# Recognizing a mixed surface on LoaP

A protein surface that mixes apolar side chains, charges and exposed backbone poses a problem of compensation: a partner must displace water from the greasy parts without leaving polar groups buried and unpaired. The antiterminator LoaP from Lachnospiraceae presented such a surface to a 65-residue minibinder, which met it with two helices.

Target sequence: MNKVMWYAVWVRSGQEDRVLELCKTFRHYHPDAYEECFIPTYEKYRKVKGQPTKQLAHLLPGYLFFVSDHPQELQKLLKRIPEFAKTLGDDDGAIPLYQEEVEFLQRYTGDERILKMSEGYLVGSELVVTDGPLKDYQGKVMKIDRHKRTAVLELEFLGRKMKVTVGLEVVRKV

Starting binder: NEELIIKLKKKIAEAKANYKFYRELFRKARKMGEKKDARLFFRFYREYRNWFRKLKEMLREAEAQ

The two are predicted to dock like this:
């Protein structure tokens, strides 16, 4: 019995949604290489005609994720997708996630694969999160942008320190 | 250079297998009346066919060295 693992696959920025749609269509014809293919997103506000509207942005730009217990079949599938196959480099395959990376994605993006908007307030320069997924986040918050309603976190992910943008509404400053 | 030639031959075989694979998917989707899928698979077929042709040209250049 093969163990179900999560895999990261890098794609050229801007191709994530196209590759996701290709993978979902491909499952219709060849269902065996993976159980799920997804792009984790986060909620952000965007003004549409002056009205704030929640929209989704890529949490980890340039990455797709696959859930699979057939890594060899997954790798074969990836070679059939031109965005992955049209290089002379052979090192860009599916990268297995460590357990803590899987737990991060499960905890913070849930079954919907969406990191939802958090809410908080500032006491001087200190953030106090009152609602949302950042309430339990114990890592570093590098930057808060009240105008964009975002925060930048520093995580270790895929063997490197990454700066990750998430949604944060600061409702007041004390 | 011999490593490049070996690598190119491997990539050529892969590209050929892939354009044939998508050509068959295109025919299947068209027969089923799935026009969106057929357009998608034809695009993949074309991309791999063009890649195959590019790789063959690269191999000719490498062998001419």
């Amino acid at each position: 019995m093969n163990k179900v693992m999560w895999y990261a696959v890098w794609v050229r920025s801007g191709q994530e949604d196209r590759v996701l749609e290709l993978c979902k269509t491909f499952r219709h014809y060849h269902p065996d290489a993976y159980e799920e293919c997804f792009i984790p997103t986060y909620e952000k506000y965007r003004k549409v005609k002056g009205q704030p509207t929640k929209q989704l942005a890529h949490l980890l730009p340039g990455y797709l994720f696959f859930v699979s217990d057939h890594p060899q079949e997954l790798q074969k599938l990836l070679k059939r997708i031109p965005e992955f196959a049209k290089t002379l480099g052979d090192d860009d395959g599916a990268i297995p996630l460590y357990q803590e990376e899987v737990e991060f994605l499960q905890r913070y993006t849930g079954d919907e694969r969406i990191l939802k908007m958090s809410e908080g307030y500032l006491v001087g320069s200190e953030l106090v999160v009152t609602d949302g997924p950042l309430k339990d986040y114990q890592g570093k918050v590098m930057k808060i942008d009240r105008h964009k309603r975002t925060a930048v976190l520093e995580l270790e992910f895929l063997g490197r320190k990454m700066k990750v943008t998430v949604g944060l509404e600061v409702v007041r400053k004390v | 250079n011999e490593e490049l030639i070996i690598k190119l031959k491997k990539k050529i075989a892969e590209a050929k297998a892939n354009y044939k694979f998508y050509r068959e998917l295109f025919r299947k989707a068209r027969k089923m009346g799935e026009k969106k899928d057929a357009r998608l698979f034809f695009r993949f077929y074309r991309e791999y066919r063009n890649w195959f042709r590019k790789l063959k040209e690269m191999l000719r250049e490498a062998e001419a060295q």

All structures and outcomes here came from computation, and no affinity was measured. Each mutant was made from, and compared with, the incumbent, the best binder so far. Substitutions always refer to the binder.

## Around target Tyr29 and Pro82

The first mutant combined p.Phe41Asn and p.Glu47Tyr in helix 2, where Phe41 had rested on target Tyr29 and Glu47 on target Pro82. It scored below the starting design. No reliable pose emerged, though losing an aromatic contact was a plausible cost.

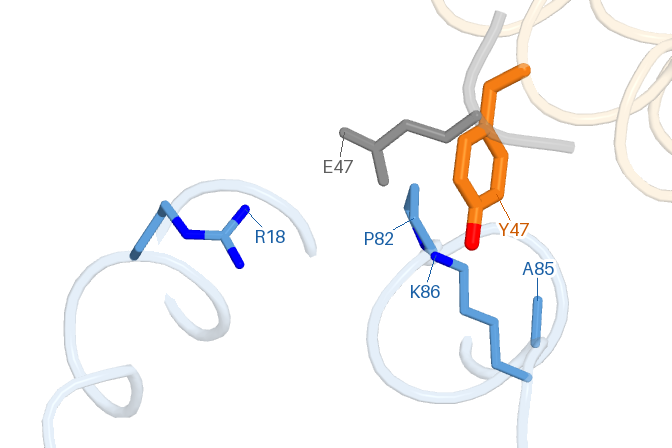
The p.Glu47Tyr site, with the old side chain gray, the new one orange, and target Arg18, Pro82, Ala85 and Lys86 blue. Throughout, dashed lines are the polar contacts of just the one model drawn; a bond that most other predictions lack is treated as absent in the text.

Binder Tyr22 lay against target Phe26 and Arg80 and hydrogen-bonded to the latter's backbone. Pairing p.Tyr22Val with p.Glu47Lys, beside target Pro82, left predicted binding about the same. The mutant's placement was too uncertain to explain this tolerance.

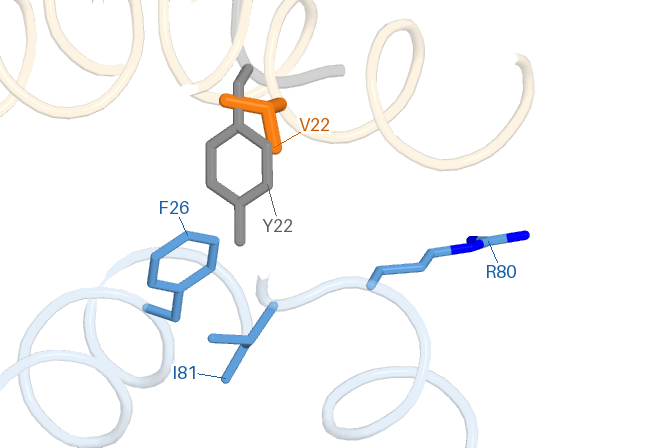
The p.Tyr22Val site with target Phe26, Arg80 and Ile81.

Next, p.Tyr22Trp and p.Phe41Tyr enlarged the aromatic side chains facing target Arg80 and Tyr29, respectively. The predicted effect was negative. Without a dependable model of the complex, the cause stayed unclear.

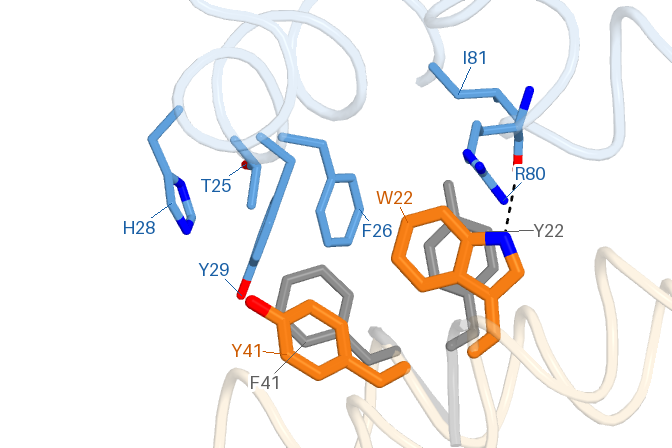
Substitutions p.Tyr22Trp and p.Phe41Tyr with target Phe26, Tyr29 and Arg80.

The pair p.Ala29Arg and p.Leu40Val altered an alanine that grazed target Tyr29 and a leucine that met target Leu22. This mutant was predicted to bind more weakly. Its pose was unresolved, so crowding by arginine or valine's shorter reach remained conjectures.

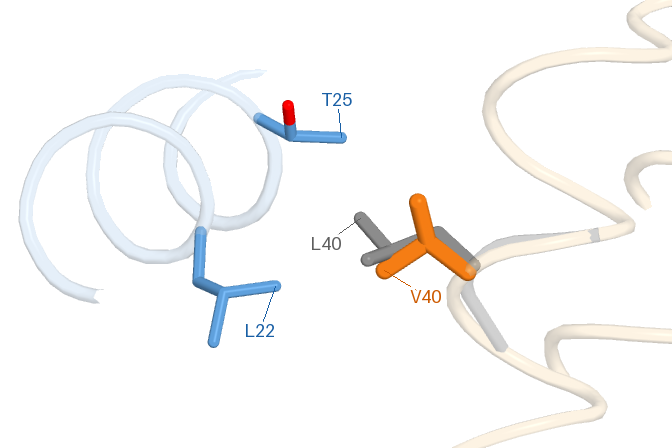
The p.Leu40Val variant laid onto the earlier design's pose, with target Leu22 and Thr25.

## The Leu88 loop and the backbone near Arg80

Binder Lys7 touched target Leu88 and hydrogen-bonded to its backbone. The charge-conserving p.Lys7Arg, made with p.Glu47Asp opposite target Pro82, scored level with the incumbent, which was retained. The new contacts could not be assigned with confidence.

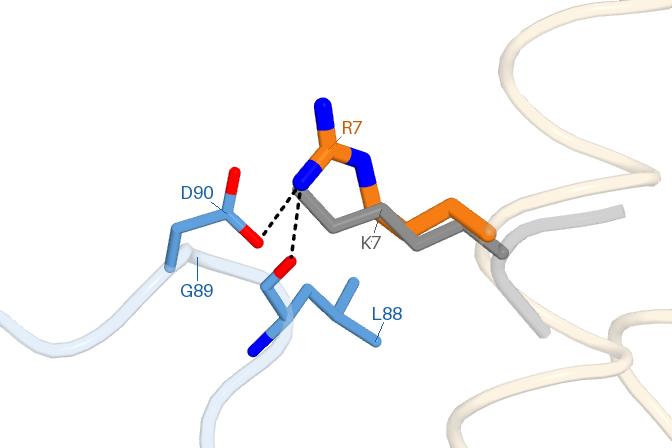
The p.Lys7Arg site with target Leu88, Gly89 and Asp90.

Binder Lys11 formed a salt bridge with LoaP's Asp90, touched its Leu88 and hydrogen-bonded to its Thr87 backbone. Combining p.Lys11His with p.Glu47Met had an essentially neutral predicted effect, and neither was kept. His11 made no steady contact, while Met47 preserved the packing on target Pro82. Fresh contacts from helix 1 to target Phe26 and Tyr29 may have offset the losses.

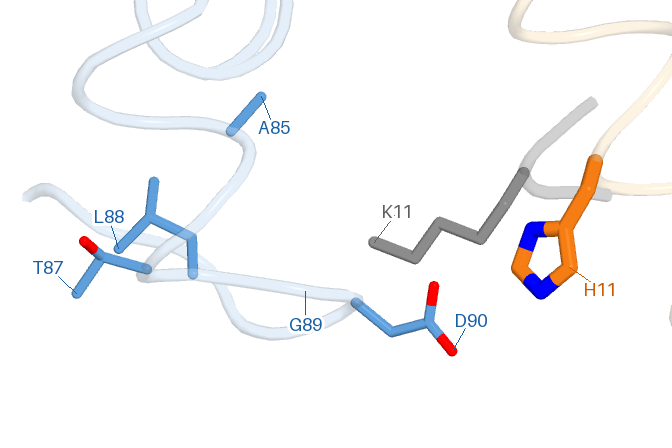
The p.Lys11His site with target Thr87, Leu88 and Asp90.

The residues on target Tyr29 and Pro82 changed again in p.Phe41Asp and p.Glu47Asn. The mutant scored below the incumbent and gave no trustworthy pose. Both small polar replacements of binder Phe41 had now accompanied a decline, hinting at a need for apolar surface, although neither was tested alone.

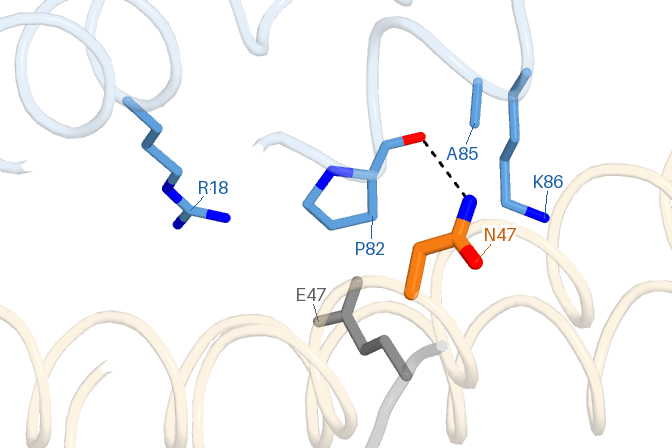
The p.Glu47Asn site with target Arg18, Pro82 and Lys86.

Binder Tyr48 hydrogen-bonded to the backbone of target Lys79, Arg80 and Ile81, and lay against target Arg80, Pro82 and Ala85. Here p.Tyr48Met was joined by p.Tyr22Trp, at the ring contacting target Phe26 and Arg80. The mutant was predicted to bind far more tightly and became the incumbent. Met48 lay along target Pro82, Ala85 and Lys86, while Trp22 kept the backbone bond to target Arg80 and reached Pro82. Flexible methionine may have made room for the indole, which would fit tryptophan's poorer showing alongside Tyr48, but the contributions were not separated.

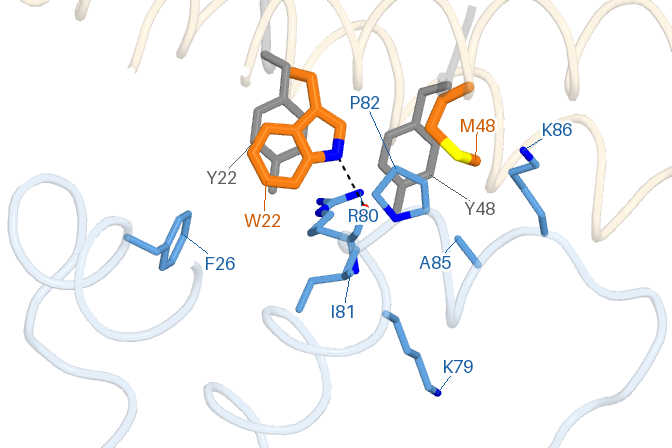
Substitutions p.Tyr48Met and p.Tyr22Trp with target Phe26, Arg80, Pro82, Ala85 and Lys86.

## The polar rim

In this incumbent, Lys11 engaged target Leu88, Gly89 and Asp90, and Lys28 leaned on target Tyr29. The predicted effect of p.Lys11Arg with p.Lys28Val was negative. Arg11 kept the salt bridge and Val28 still met the tyrosine, but packing on target Leu88, Lys86 and Thr87 diminished, suggesting a poorer fit along the loop.

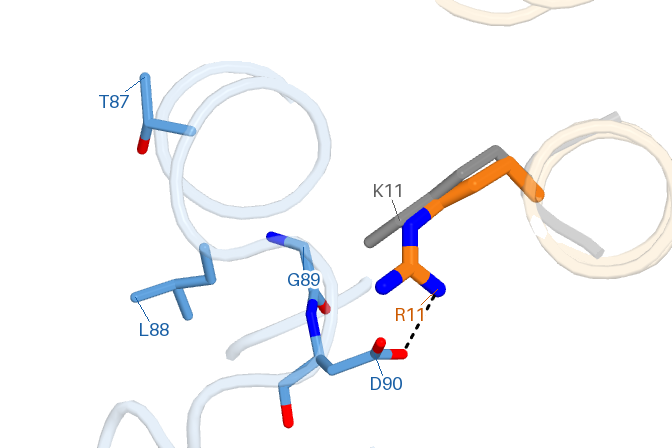
The p.Lys11Arg site with target Leu88, Gly89 and Asp90.

Substitutions p.Asp37Glu and p.Met58Arg changed an aspartate hydrogen-bonded to target Tyr29 and a methionine touching target Leu88. Weaker binding was predicted. Glu37 met target Thr25 instead, and Arg58 found no stable partner. The longer acid may have overshot its hydrogen bond, though the lost methionine contact could also have mattered.

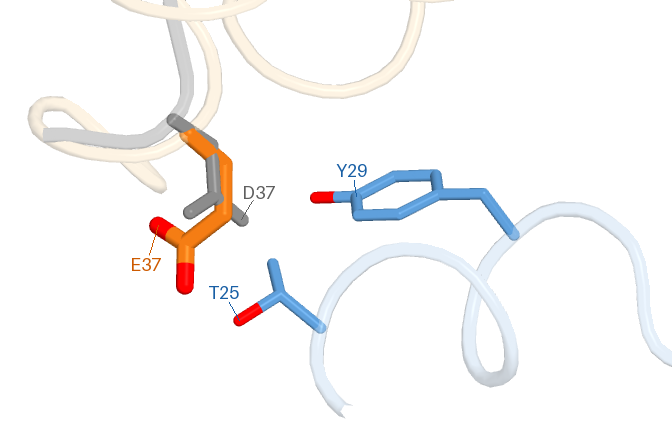
The p.Asp37Glu site with target Thr25 and Tyr29.

## The apolar contacts from Phe26 to Lys86

Binder Phe21 covered target His30 and Arg80, while Met48 spanned target Pro82, Ala85 and Lys86. With p.Phe21His and p.Met48Ile, the mutant scored far below the incumbent. It could not be placed reliably; a more polar ring and a stiffer, β-branched side chain were both possible causes.

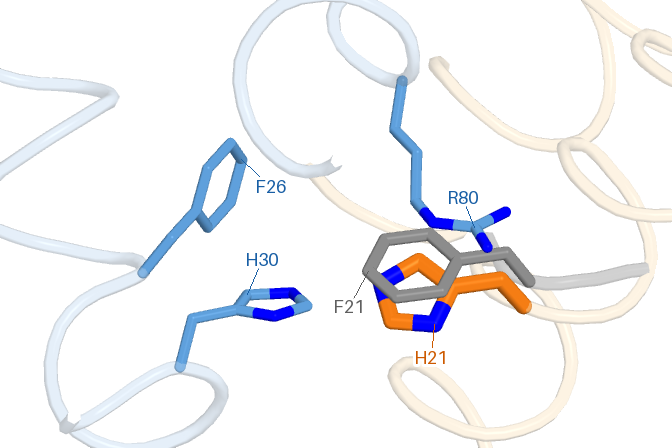
The p.Phe21His site with target Phe26, His30 and Arg80.

The pair p.Leu25Ile and p.Glu47Leu replaced a leucine against target Phe26 and Tyr29, and a glutamate that now bridged to target Lys86 besides touching Pro82. The predicted effect was strongly negative. Both new residues retained the packing, but the salt bridge vanished and binder Glu14 sat near the like-charged target Asp90. Electrostatics may have contributed, although Glu47 had been replaceable in some mutants of the starting design.

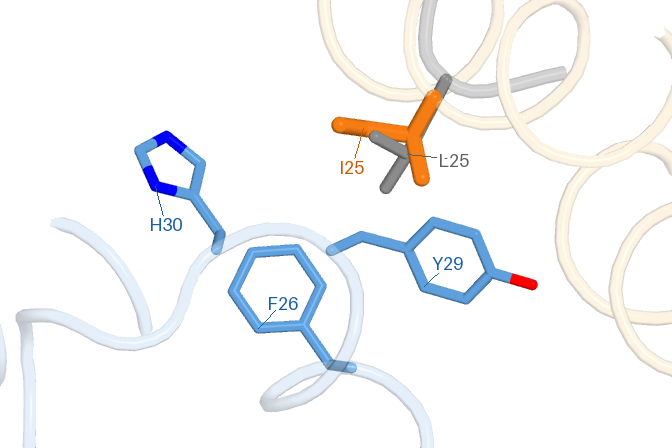
The p.Leu25Ile site with target Phe26, Tyr29 and His30.

Another mutant restored tyrosine over target Pro82 through p.Met48Tyr and removed the indole on target Lys86 and Thr87 through p.Trp51Ser. It was predicted to bind far more weakly. Tyr48 regained its bond to the target's Arg80 backbone, but Ser51 held no lasting contact, probably leaving the loop poorly covered.

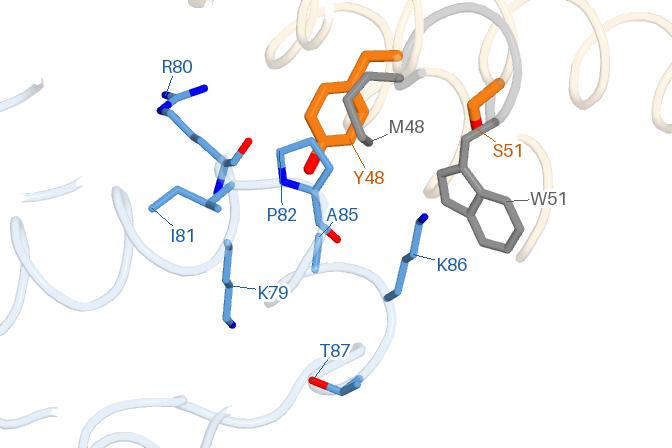
Substitutions p.Met48Tyr and p.Trp51Ser with target Arg80, Pro82, Lys86 and Thr87.

The same indole was exchanged in p.Trp51His, alongside p.Lys10Leu at a lysine that only brushed target Asp90. This mutant scored far below the incumbent. Leu10 had no steady partner, His51 scarcely reached target Lys86, and binder Met48 lost its contact there. The two mutants at position 51 together suggested that a broad ring mattered.

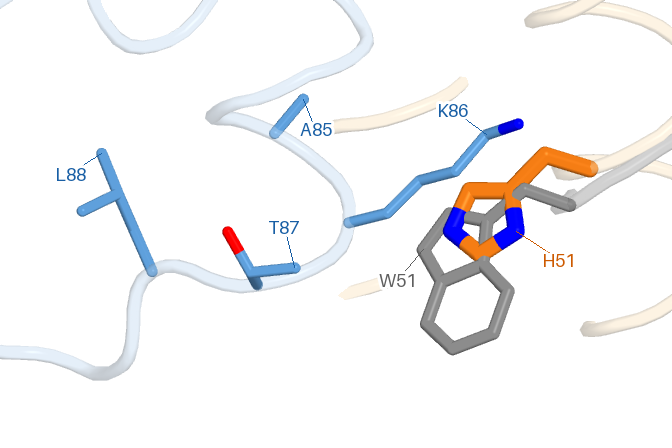
The p.Trp51His site with target Lys86, Thr87 and Leu88.

Binder Ala17 lay at the fringe of target Arg80, and Leu25 against target Phe26 and Tyr29. For p.Ala17Thr with p.Leu25Ala, the predicted effect was negative. Thr17 remained marginal and Ala25 fell short of the target, making lost apolar packing the likelier cause.

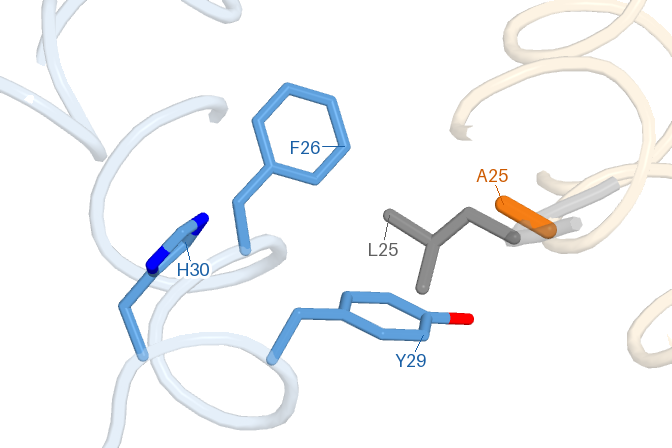
The p.Leu25Ala site with target Phe26, Tyr29 and His30.

## The target helix bearing Leu22

The substitutions p.Lys7Tyr and p.Phe44Met replaced a lysine now only skimming target Leu88 and a ring lying on target Leu22 and Pro82. The mutant scored above the incumbent and succeeded it. Tyr7 rested on target Leu88 and hydrogen-bonded to its backbone, Met44 kept the ring's partners, and binder Asp37 and Leu40 reached target Thr25. Better loop contact, a closer approach of helix 2, or both could have been responsible.

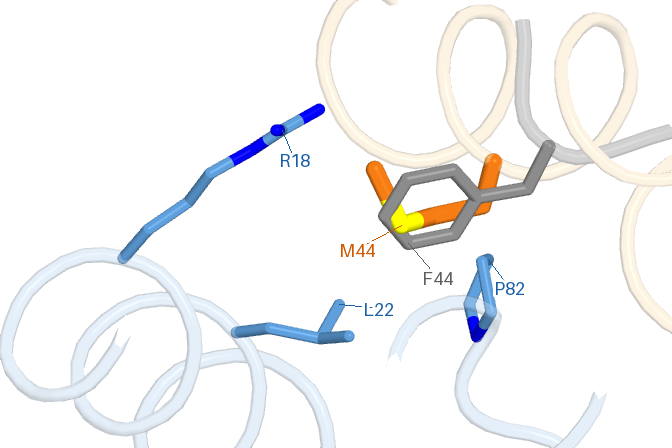
The p.Phe44Met site with target Arg18, Leu22 and Pro82.

Then p.Leu40Ile altered the residue on target Leu22 and Thr25, and p.Met44Ala shortened the one on target Leu22 and Pro82. Tighter binding was predicted, and both were carried forward. Ile40 added target Glu21, while Ala44 retained methionine's partners. Binder Trp22 now reached target Leu77, and binder Phe41 met target Phe26, as though less bulk at position 44 had let its neighbors settle closer.

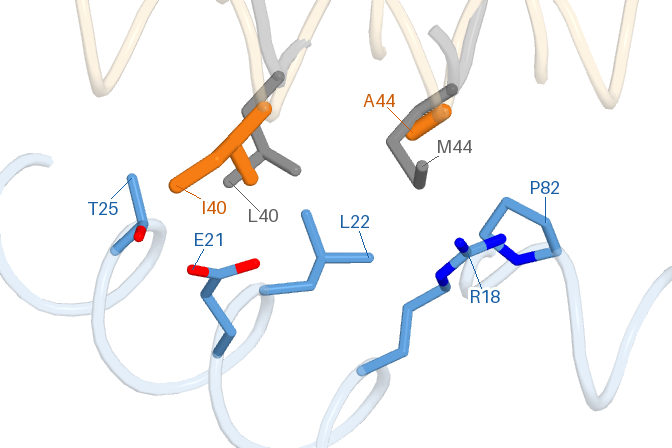
Substitutions p.Leu40Ile and p.Met44Ala with target Glu21, Leu22, Thr25 and Pro82.

Binder Asp37 touched target Thr25 and hydrogen-bonded to target Tyr29, while binder Arg43 lay against target Arg18 despite their like charges. The mutant bearing p.Asp37Leu and p.Arg43Lys scored far below the incumbent. Leu37 kept only the threonine contact, and Lys43 remained near the positive charge without the packing. Binder Ala29 and Met32 also left target Tyr29, suggesting that the hydrogen bond had helped organize that edge.

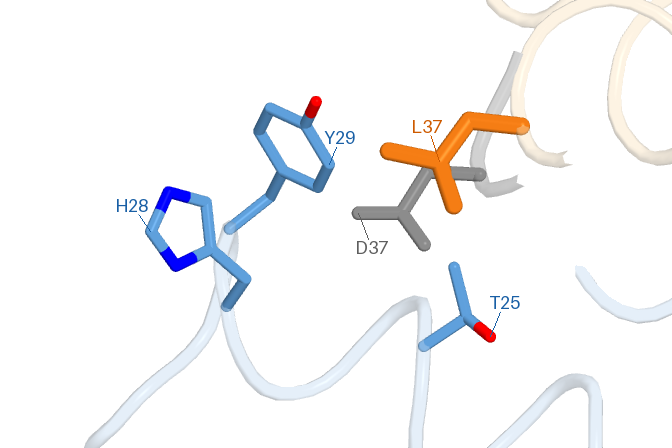
The p.Asp37Leu site with target Thr25, His28 and Tyr29.

## The interface as a whole

The best design carried p.Lys7Tyr, p.Tyr22Trp, p.Leu40Ile, p.Phe44Ala and p.Tyr48Met. It scored far above the start, with a confidently predicted interface.

Final binder: NEELIIYLKKKIAEAKANYKFWRELFRKARKMGEKKDARIFFRAYREMRNWFRKLKEMLREAEAQ

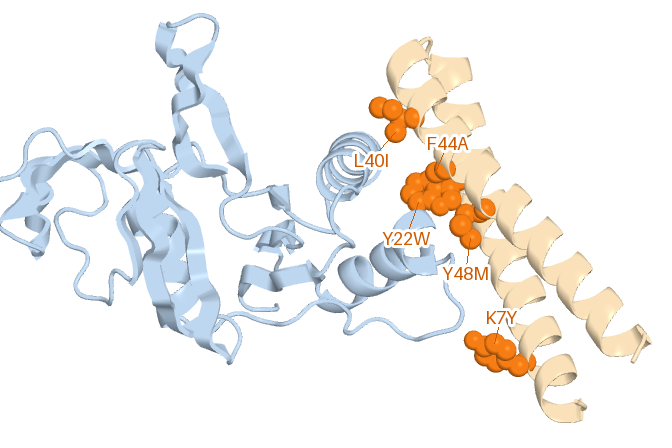
The final complex, with the target pale blue, the binder pale orange, and side chains differing from the start as orange spheres.

The predictions favored a closely fitted apolar center, although paired substitutions left each position's preference an inference. Binder Trp22 supplied both burial and a bond to the target's Arg80 backbone, in company with flexible Met48 and small Ala44 over target Pro82. Binder Phe21, Leu25 and Phe41 gathered around target Phe26, and aliphatic Ile40 covered target Leu22. At the edges, the models preferred large aromatics at binder positions 7 and 51 against the Lys86–Leu88 loop of LoaP, a short hydrogen-bond acceptor at 37 for target Tyr29, and possibly glutamate at 47 between target Arg18 and Lys86.

The changes to avoid, on these predictions, were small or polar replacements at binder positions 21, 25, 41 and 51, lengthening or removing the acid at 37, and perhaps excess bulk at 44 or a rigid or branched side chain at 48.